Interviewer: The site on this DUF2019 domain-containing protein from Bacteroidota is mostly helical, with greasy side chains lying among charged ones. A binder has to cover the grease without stranding the charges, and ours is a nanobody.

The target sequence is MDKLITDYIELATNHVELLFDGDSKKANKIHKKLMDIVLKIRKDKSLHGLYFDLLENKIITVRMWTAVEFSNTFEEKALRKLIEIEKLDSILSLTAYSLIDSIKKGMIKKVNWIDE

The starting nanobody is QVQLQESGGGLVQAGGSLRLSCAASGGVSSINIMAWFRQAPGKAREFAAGIFVERGRTDYEDSVKGRFTISRDNAKNTMYLQMNSLKPEDTAVYYCAALVIVFYPEEGIFNLELYWGKGTQVTVSS

Folding the sequences together gives this model.
């Protein structure tokens, strides 16, 4: 599996873990690395299929991050994934609920995953 | 900068009740979710209860459902946790948390920012 994809999975997982363990400084450093990785994946067309497949990843936080990435181009699928997370009894369910609300309000910048 | 201050912890007999408070200040309008986490000795910090600020939706961890009630006073920016039918296994440090979802419109990405209180001790004796 490509290094950028495996780094994305690790960073998305570690970010939420550090955040809820109370280590906001490390979580913010992880987020900065995650943003850089996301921008690189977006530029590399050969990775877009693998990235899209992460909507089905076994790790909840990976599905959450990825659903937001695809929410403008594949809104119905992205919302379904967030609704699955919303049904859990955890802080992530409330987070998914808030993200769904934000997507419906158009608060997430549009990313074009389909070329002309 | 969001700041959180808990109060209301203490020692209580099993079957008793306590009410925790968390007063929020600084950047309060940006808070999406307020929550209580707890950390028992030798265990990881875990979610107990949460509320989505804008619409008042609540969620609870299974072991506290029906015993704990989270609520919020919008005018005071204060969250409460009413804890009834307390058990020795509820003994923990209880942390107030505030989650902010931050959007970066130029990058088209988001972050989660989580602010924590210092915690308040709850001890339930048999």
């Amino acid at each position: 599996m490509d290094k950028l994809i495996t780094d994305y999975i690790e960073l998305a997982t570690n970010h939420v873990e550090l955040l809820f363990d109370g280590d906001s400084k490390k979580a913010n450093k992880i987020h900065k690395k995650l943003m850089d990785i996301v921008l690189k994946i977006r530029k590399d067309k050969s990775l877009h299929g693998l990235y899209f497949d992460l909507l089905e990843n076994k790790i909840i936080t990976v599905r959450m991050w990825t659903a937001v990435e695809f929410s403008n181009t594949f809104e119905e699928k992205a919302l379904r994934k967030l609704i699955e997370i919303e049904k859990l009894d955890s802080i992530l369910s409330l987070t998914a609920y808030s993200l769904i609300d934000s997507i419906k309000k158009g608060m997430i910048k549009k990313v074009n995953w389909i070329d002309e | 900068q969001v700041q959180l201050q808990e109060s209301g912890g203490g020692l209580v007999q099993a079957g008793g009740s306590l009410r925790l408070s968390c007063a929020a200040s600084g950047g309060v309008s940006s808070i999406n979710i307020m929550a209580w986490f707890r950390q028992a000795p030798g265990k990881a910090r875990e979610f107990a209860a949460g509320i989505f600020v804008e619409r008042g939706r609540t969620d609870y961890e299974d072991s506290v459902k029906g015993r704990f009630t989270i609520s919020r006073d919008n005018a005071k920016n204060t969250m409460y946790l009413q804890m009834n039918s307390l058990k020795p296994e509820d003994t923990a440090v209880y942390y107030c948390a505030a989650l902010v979802i931050v959007f970066y419109p130029e990058e088209g990405i988001f972050n989660l920012e989580l602010y924590w209180g210092k915690g308040t001790q709850v001890t339930v004796s048999s």

What kind of evidence do we have?

Designer: The complexes are computer models, and every binding outcome is predicted from them, not measured. Numbering runs sequentially along each chain, without an antibody scheme. Each mutant is compared with the incumbent, the best design so far, and only an improvement is carried forward.

Interviewer: Take R57I with D59W, in CDR2. Arg57 forms a salt bridge and a backbone hydrogen bond with target Glu86 and rests against Leu94 and Tyr97. Asp59 hydrogen-bonds to target Ser93 and touches Leu94, near the like-charged Asp89. Does binding improve?

Designer: No, predicted binding is on a par. Ile57 keeps only target Tyr97, while Trp59 covers Leu94 and Tyr97. Added burial and relief of repulsion may offset the lost polar bonds.

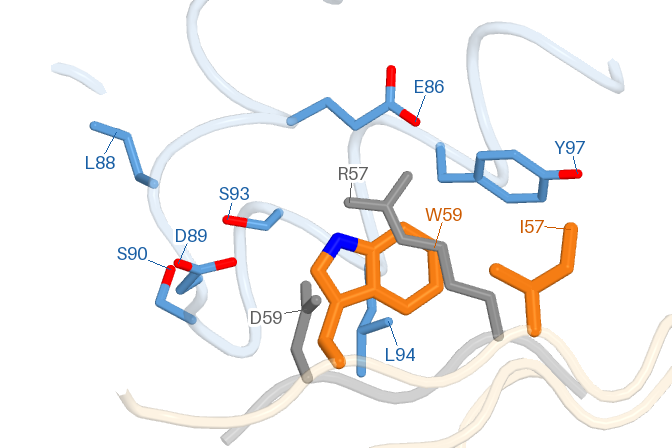
R57I and D59W near target Glu86, Leu94 and Tyr97, with old side chains gray, new ones orange and target residues blue. These views use one predicted model apiece and draw its polar contacts as dashes; the discussion ignores those that don't recur across predictions.

Interviewer: R57N also replaces that arginine, together with E106D in CDR3, where Glu106 makes a backbone hydrogen bond with target Lys109. Keep, gain or lose binding?

Designer: Likely to keep it. Asn57 hydrogen-bonds to target Tyr97, and Asp106 preserves the Lys109 bond. The Glu86 salt bridge appears dispensable here.

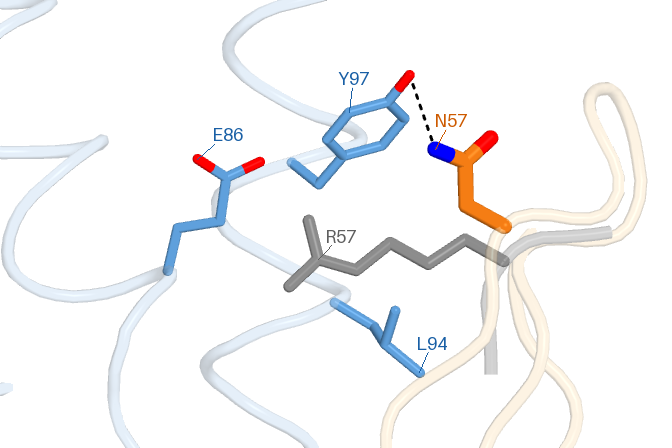
R57N beside target Glu86, Leu94 and Tyr97.

Interviewer: Now R55K with R57K. Arg55, also in CDR2, pairs with target Asp101 but sits near the positive Lys105, and Arg57 holds Glu86. Is the complex more or less stable?

Designer: More stable, by prediction, so this becomes the incumbent. Both lysines keep the salt bridges. Lys55 escapes Lys105 in this model, while Lys57 gives up Leu94 and the backbone bond. Less repulsion could help, but the replacements arrive together, so neither gets sole credit.

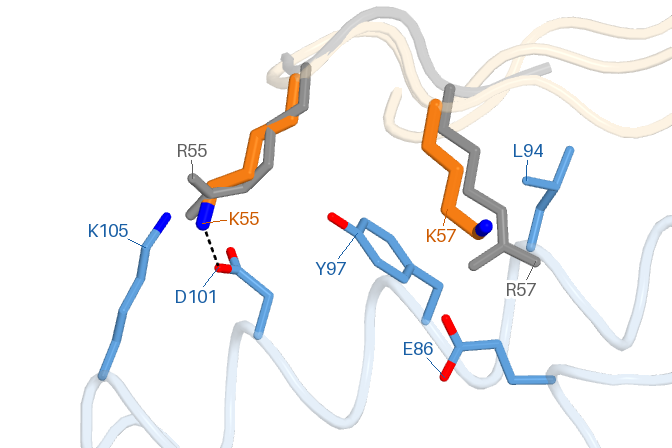
R55K and R57K with target Glu86, Tyr97, Asp101 and Lys105.

Interviewer: In CDR3, the binder's Leu99 leans on target Ile91. Any penalty from L99F?

Designer: Yes, a predicted penalty. The ring keeps Ile91 and reaches target Phe20 too. The contacts don't explain the loss, though the space may suit leucine's shape better.

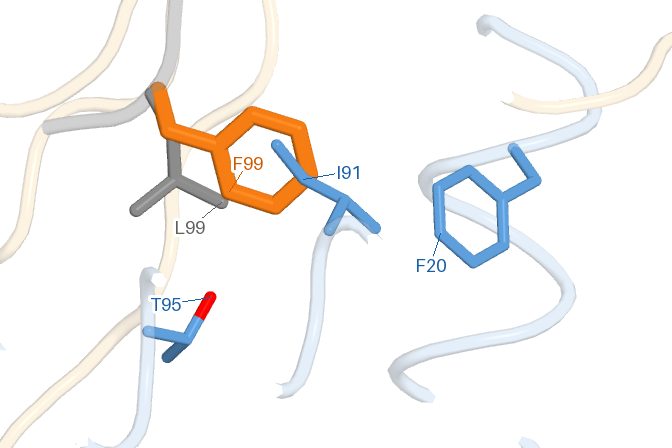
L99F among target Phe20, Ile91 and Thr95.

Interviewer: Asn32, in CDR1, only grazes target Ser98. Would N32Y bind any differently?

Designer: Yes, more weakly in the model. Tyr32 settles against Ser98, but the binder's Leu99 loses target Ile91. A large ring at this edge may disturb the neighboring fit.

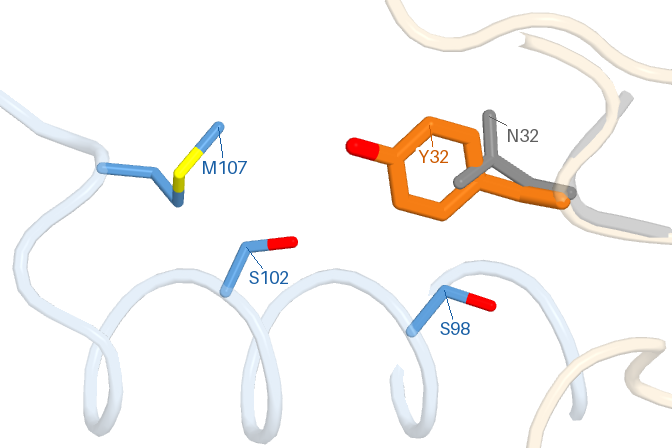
N32Y near target Ser98, Ser102 and Met107.

Interviewer: Consider I33E with P105R. Ile33, in CDR1, nestles against target Ile91, Leu94 and Thr95, while Pro105, in CDR3, just brushes Lys110. Does binding improve?

Designer: No, predicted binding declines. Glu33 hydrogen-bonds to target Thr95 and keeps Leu94, but loses Ile91. Arg105 only skims Met107 and Lys109. Burying a carboxylate on a greasy patch is a plausible cost, though losing the proline could also matter.

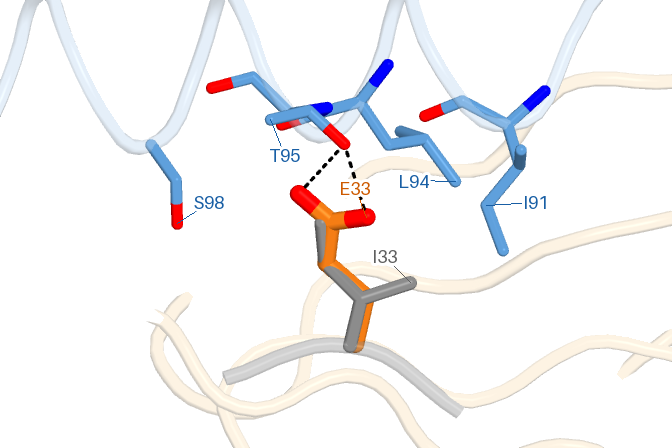
I33E against target Ile91, Leu94 and Thr95.

Interviewer: K57R restores the arginine where Lys57 pairs with target Glu86 and touches Tyr97. What should we expect?

Designer: It is likely to lose binding. Arg57 recovers Leu94 and the Glu86 backbone bond, while the binder's Leu99 slips off target Ile91. The arginine's own contacts don't account for the result, but it shows that lysine is favored here when Lys55 is present.

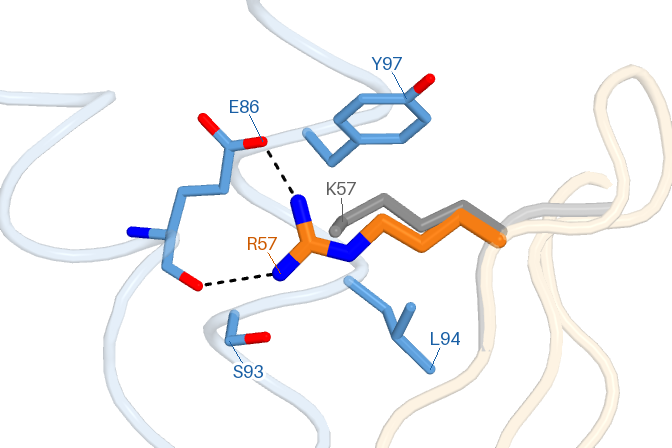
K57R beside target Glu86, Leu94 and Tyr97.

Interviewer: What about F52Y with D59V? Phe52, in CDR2, lies against target Tyr97 and Ser98, and Asp59 touches Leu94 near Asp89. How stable is that complex?

Designer: About equally stable, as modeled. Tyr52 adds a hydrogen bond to target Asp101, and Val59 meets Asp89, Ser90 and Leu94 without repulsion. The new bond may merely repay the cost of shedding water.

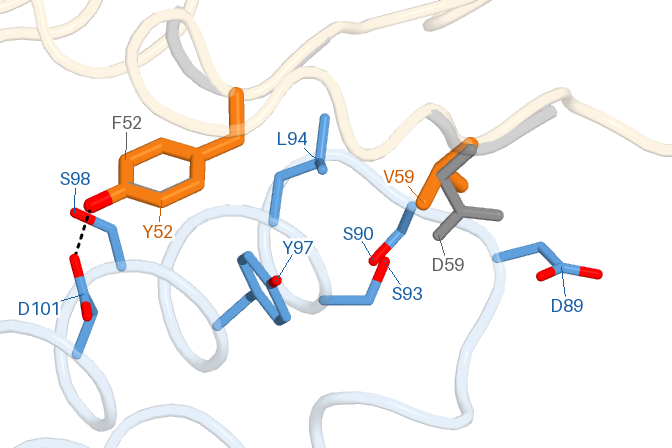
F52Y and D59V along target Asp89, Leu94, Tyr97 and Asp101.

Interviewer: F52E puts an acid in place of that same ring. It comes with L114I in CDR3, where Leu114 covers target Leu19 and Phe20. Any penalty?

Designer: None predicted, and no bonus either. Glu52 still touches target Tyr97, though not Ser98, and Ile114 keeps both partners. Position 52 seems tolerant, and the leucine isomer apparently does the same hydrophobic job.

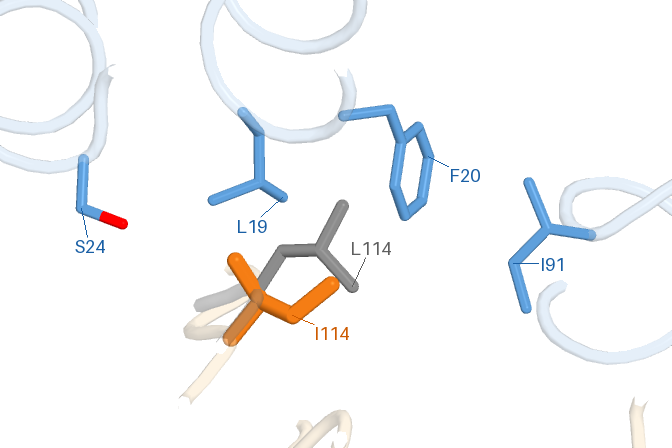
L114I beside target Leu19 and Phe20.

Interviewer: Try L99I with F103Y, both in CDR3. The binder's Leu99 touches target Ile91, and Phe103 sits among the target's Leu99, Ser102, Met107 and Ile108. Any difference?

Designer: Yes, it is predicted to bind more weakly. Ile99 keeps Ile91. Tyr103 keeps only Ile108 of its old partners and turns to target Lys109, hydrogen-bonding to its backbone. The hydroxyl may draw the ring out of its greasy seat, or isoleucine's branching may fit poorly.

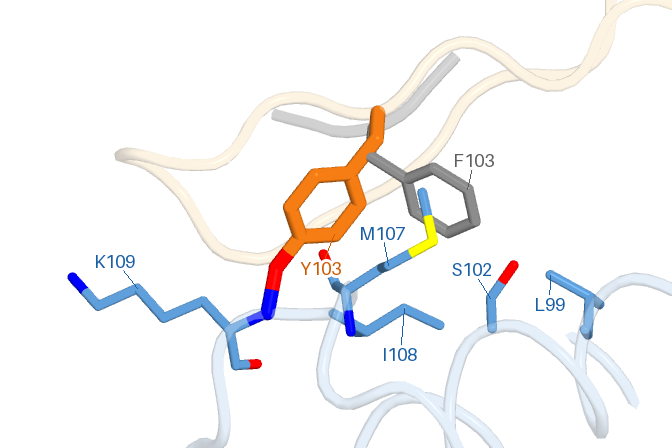
F103Y near target Leu99, Met107, Ile108 and Lys109.

Interviewer: I33Y changes only Ile33, which contacts target Ile91, Leu94 and Thr95. Does binding improve?

Designer: No, predicted binding declines sharply. Tyr33 retains just Leu94, and the binder's framework Phe47 loses target Asp89, Ser90 and Ile91. The ring probably props the surfaces apart. Together with the glutamate mutant, this suggests a need for something compact and nonpolar.

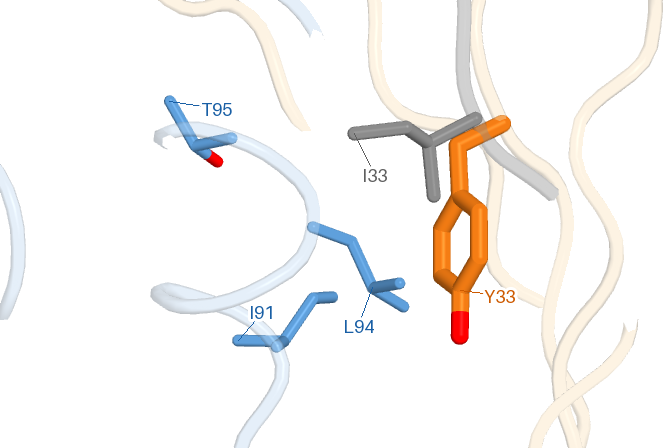
I33Y against target Ile91, Leu94 and Thr95.

Interviewer: F103L puts an aliphatic side chain where Phe103 meets the target's Leu99, Ser102, Met107 and Ile108. Keep, gain or lose?

Designer: Likely to gain binding, and it becomes the incumbent. Leu103 itself has no consistent partner, and the binder's salt bridges to target Glu86 and Asp89 disappear. However, binder Ala35 reaches target Ile91, Ile101 reaches Thr95, and Phe110 makes a backbone hydrogen bond with Trp65. I infer that a smaller residue lets the rest seat better.

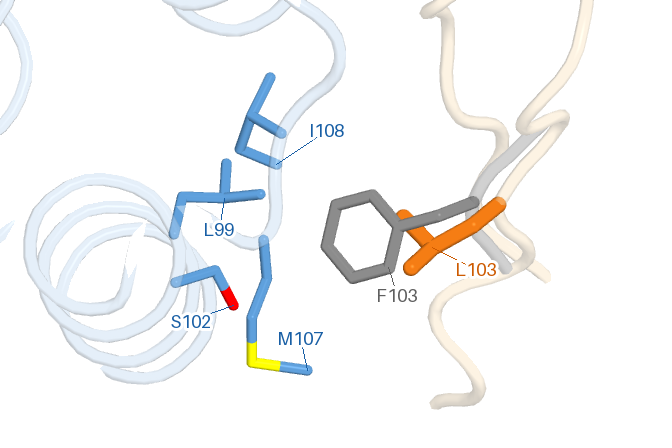
F103L near target Leu99, Ser102, Met107 and Ile108.

Interviewer: Also in CDR3, take Y104F with I109H. Tyr104 rests on target His31 and Met35, and Ile109 on Met35. More or less stable?

Designer: The computed complex is more stable, and both replacements join the incumbent. Phe104 keeps His31. His109 hydrogen-bonds to target His31 and Glu69 and fits against Met35 and Trp65, while binder Pro105 pairs backbones with target Lys109. An imidazole offers a flat face and polar edges, which may suit this mixed pocket, but its effect isn't separated from Phe104's.

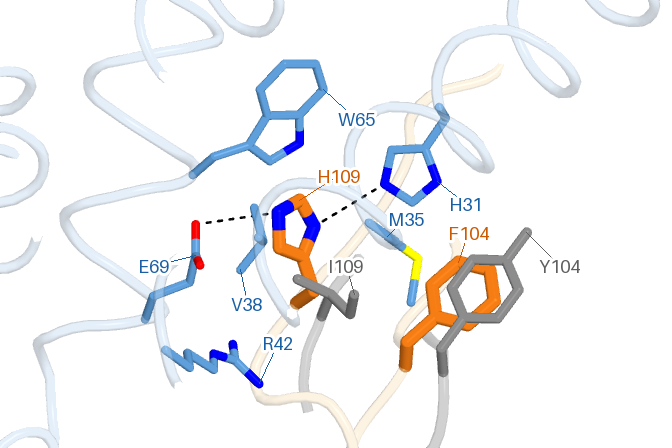
Y104F and I109H around target His31, Met35, Trp65 and Glu69.

Interviewer: Then K57H with H109M. Lys57 now lies along target Leu94 and Tyr97, and His109 bonds to His31 and Glu69. Is there a penalty?

Designer: Neither penalty nor bonus is predicted. His57 keeps Tyr97. Met109 forgoes the hydrogen bonds and lodges against target Met35, Val38 and Leu39. Hydrophobic burial can apparently substitute for polar bonding there.

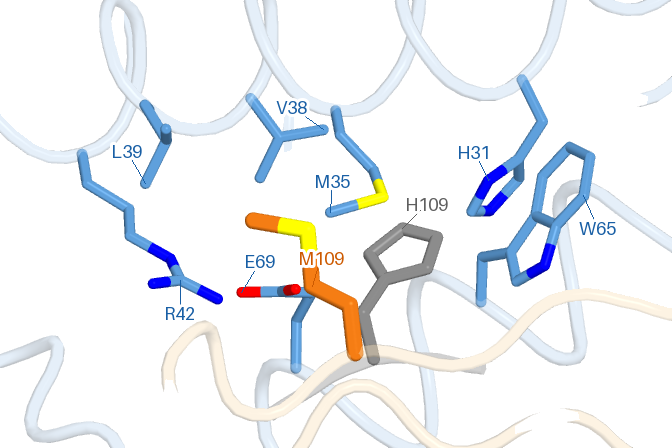
H109M among target His31, Met35, Val38 and Leu39.

Interviewer: In CDR2, Ile51 has only a glancing contact with target Leu94, and Phe52 touches Tyr97 and Ser98. Would I51G with F52L bind differently?

Designer: Essentially no differently, by prediction. Gly51 stays marginal, and Leu52 meets Leu94 and Tyr97. Binder Glu54 loses both its salt bridge with target Lys105 and its repulsion from Asp101, changes that may cancel. Again, position 52 seems to need no ring.

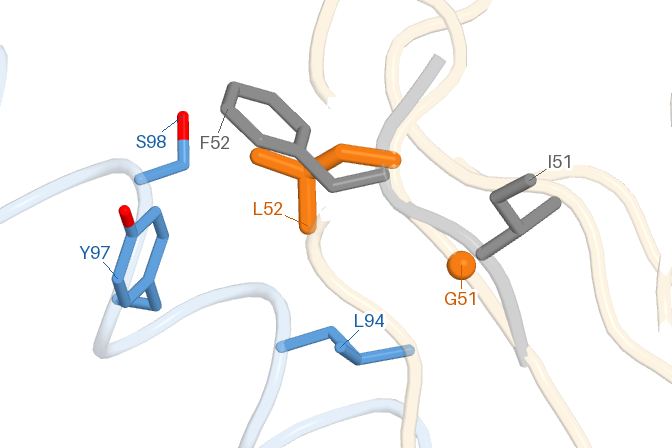
I51G and F52L near target Leu94, Tyr97 and Ser98.

Interviewer: H109S comes with N111D. His109 sits among target His31, Met35, Trp65 and Glu69, while Asn111, also in CDR3, hydrogen-bonds to His15 and Asn28. Does binding improve?

Designer: No, modeled binding is on a par. Ser109 keeps the His31 bond and touches Met35, and Asp111 preserves the asparagine's bonds. The binder's salt bridges to target Glu86 and Asp89 return, perhaps compensating for the smaller serine.

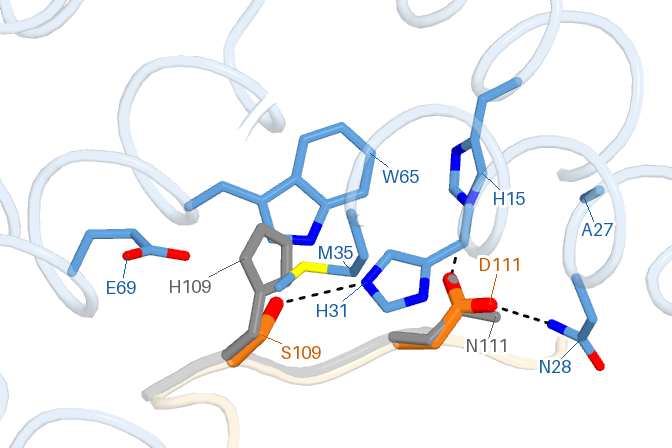
H109S and N111D with target His15, Asn28, His31 and Met35.

Interviewer: And L99G with P105E? The binder's Leu99 now contacts target Ile91 and Thr95, and Pro105 has its backbone bond with Lys109. What is expected?

Designer: It is likely to lose a great deal of binding. Gly99 has no lasting contact, and Glu105 merely skirts target Met107 and Lys109. Binder Ala35 also loses Ile91, and Leu112 loses Thr95. A cavity and a floppier loop are both plausible causes, and this pair can't distinguish them.

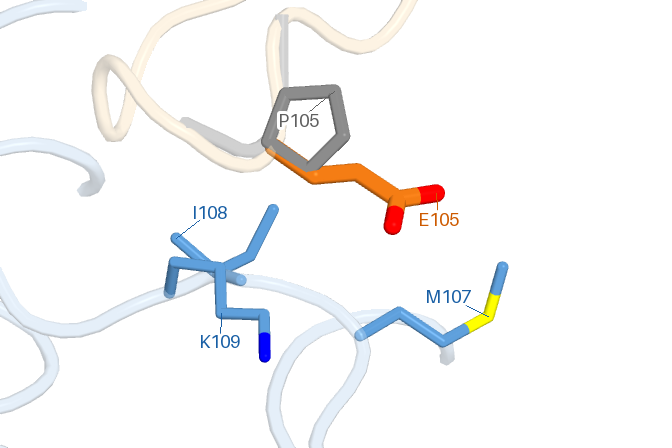
P105E near target Met107, Ile108 and Lys109.

Interviewer: Which design comes out best overall?

Designer: The one carrying R55K, R57K, F103L, Y104F and I109H. It is predicted to bind far better than the start, with a confidently modeled interface.

Its sequence is QVQLQESGGGLVQAGGSLRLSCAASGGVSSINIMAWFRQAPGKAREFAAGIFVEKGKTDYEDSVKGRFTISRDNAKNTMYLQMNSLKPEDTAVYYCAALVIVLFPEEGHFNLELYWGKGTQVTVSS

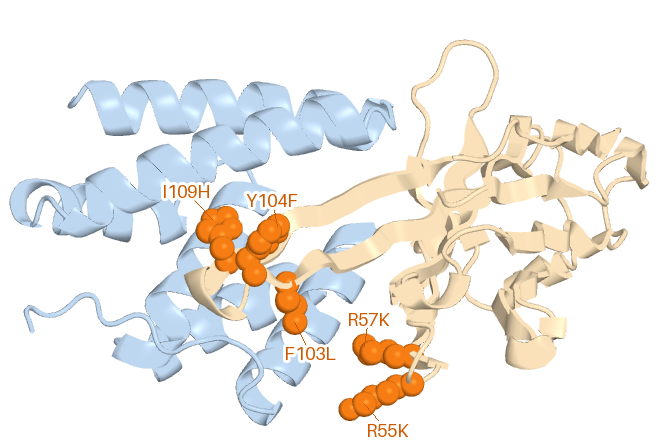
The whole final complex, with the target pale blue, the binder pale orange and side chains that differ from the start as orange spheres.

Interviewer: So what does this target want from a binder?

Designer: The predictions favor a close hydrophobic fit over target Ile91, Leu94 and Thr95, with isoleucine at binder position 33 and leucine at 99, supported by framework Phe37 and Phe47. Further along CDR3, Phe110 covers target Trp65 and Val68, and Leu112 and Leu114 cover the Leu19 and Phe20 patch, although positions 110 and 112 are untested.

They also favor the lysine pair at binder positions 55 and 57, leucine over phenylalanine at 103, and Phe104 together with His109. Positions 52, 59 and 109 accept varied chemistry in the combinations tried, while 111 keeps its hydrogen bonds as either amide or acid.

They argue against aromatic bulk at binder positions 32, 33 and 99 and, less certainly because those replacements come in pairs, against charge at 33, isoleucine or glycine at 99, tyrosine at 103 and losing Pro105. In these models, an extra contact is worth little if it unsettles the hydrophobic center.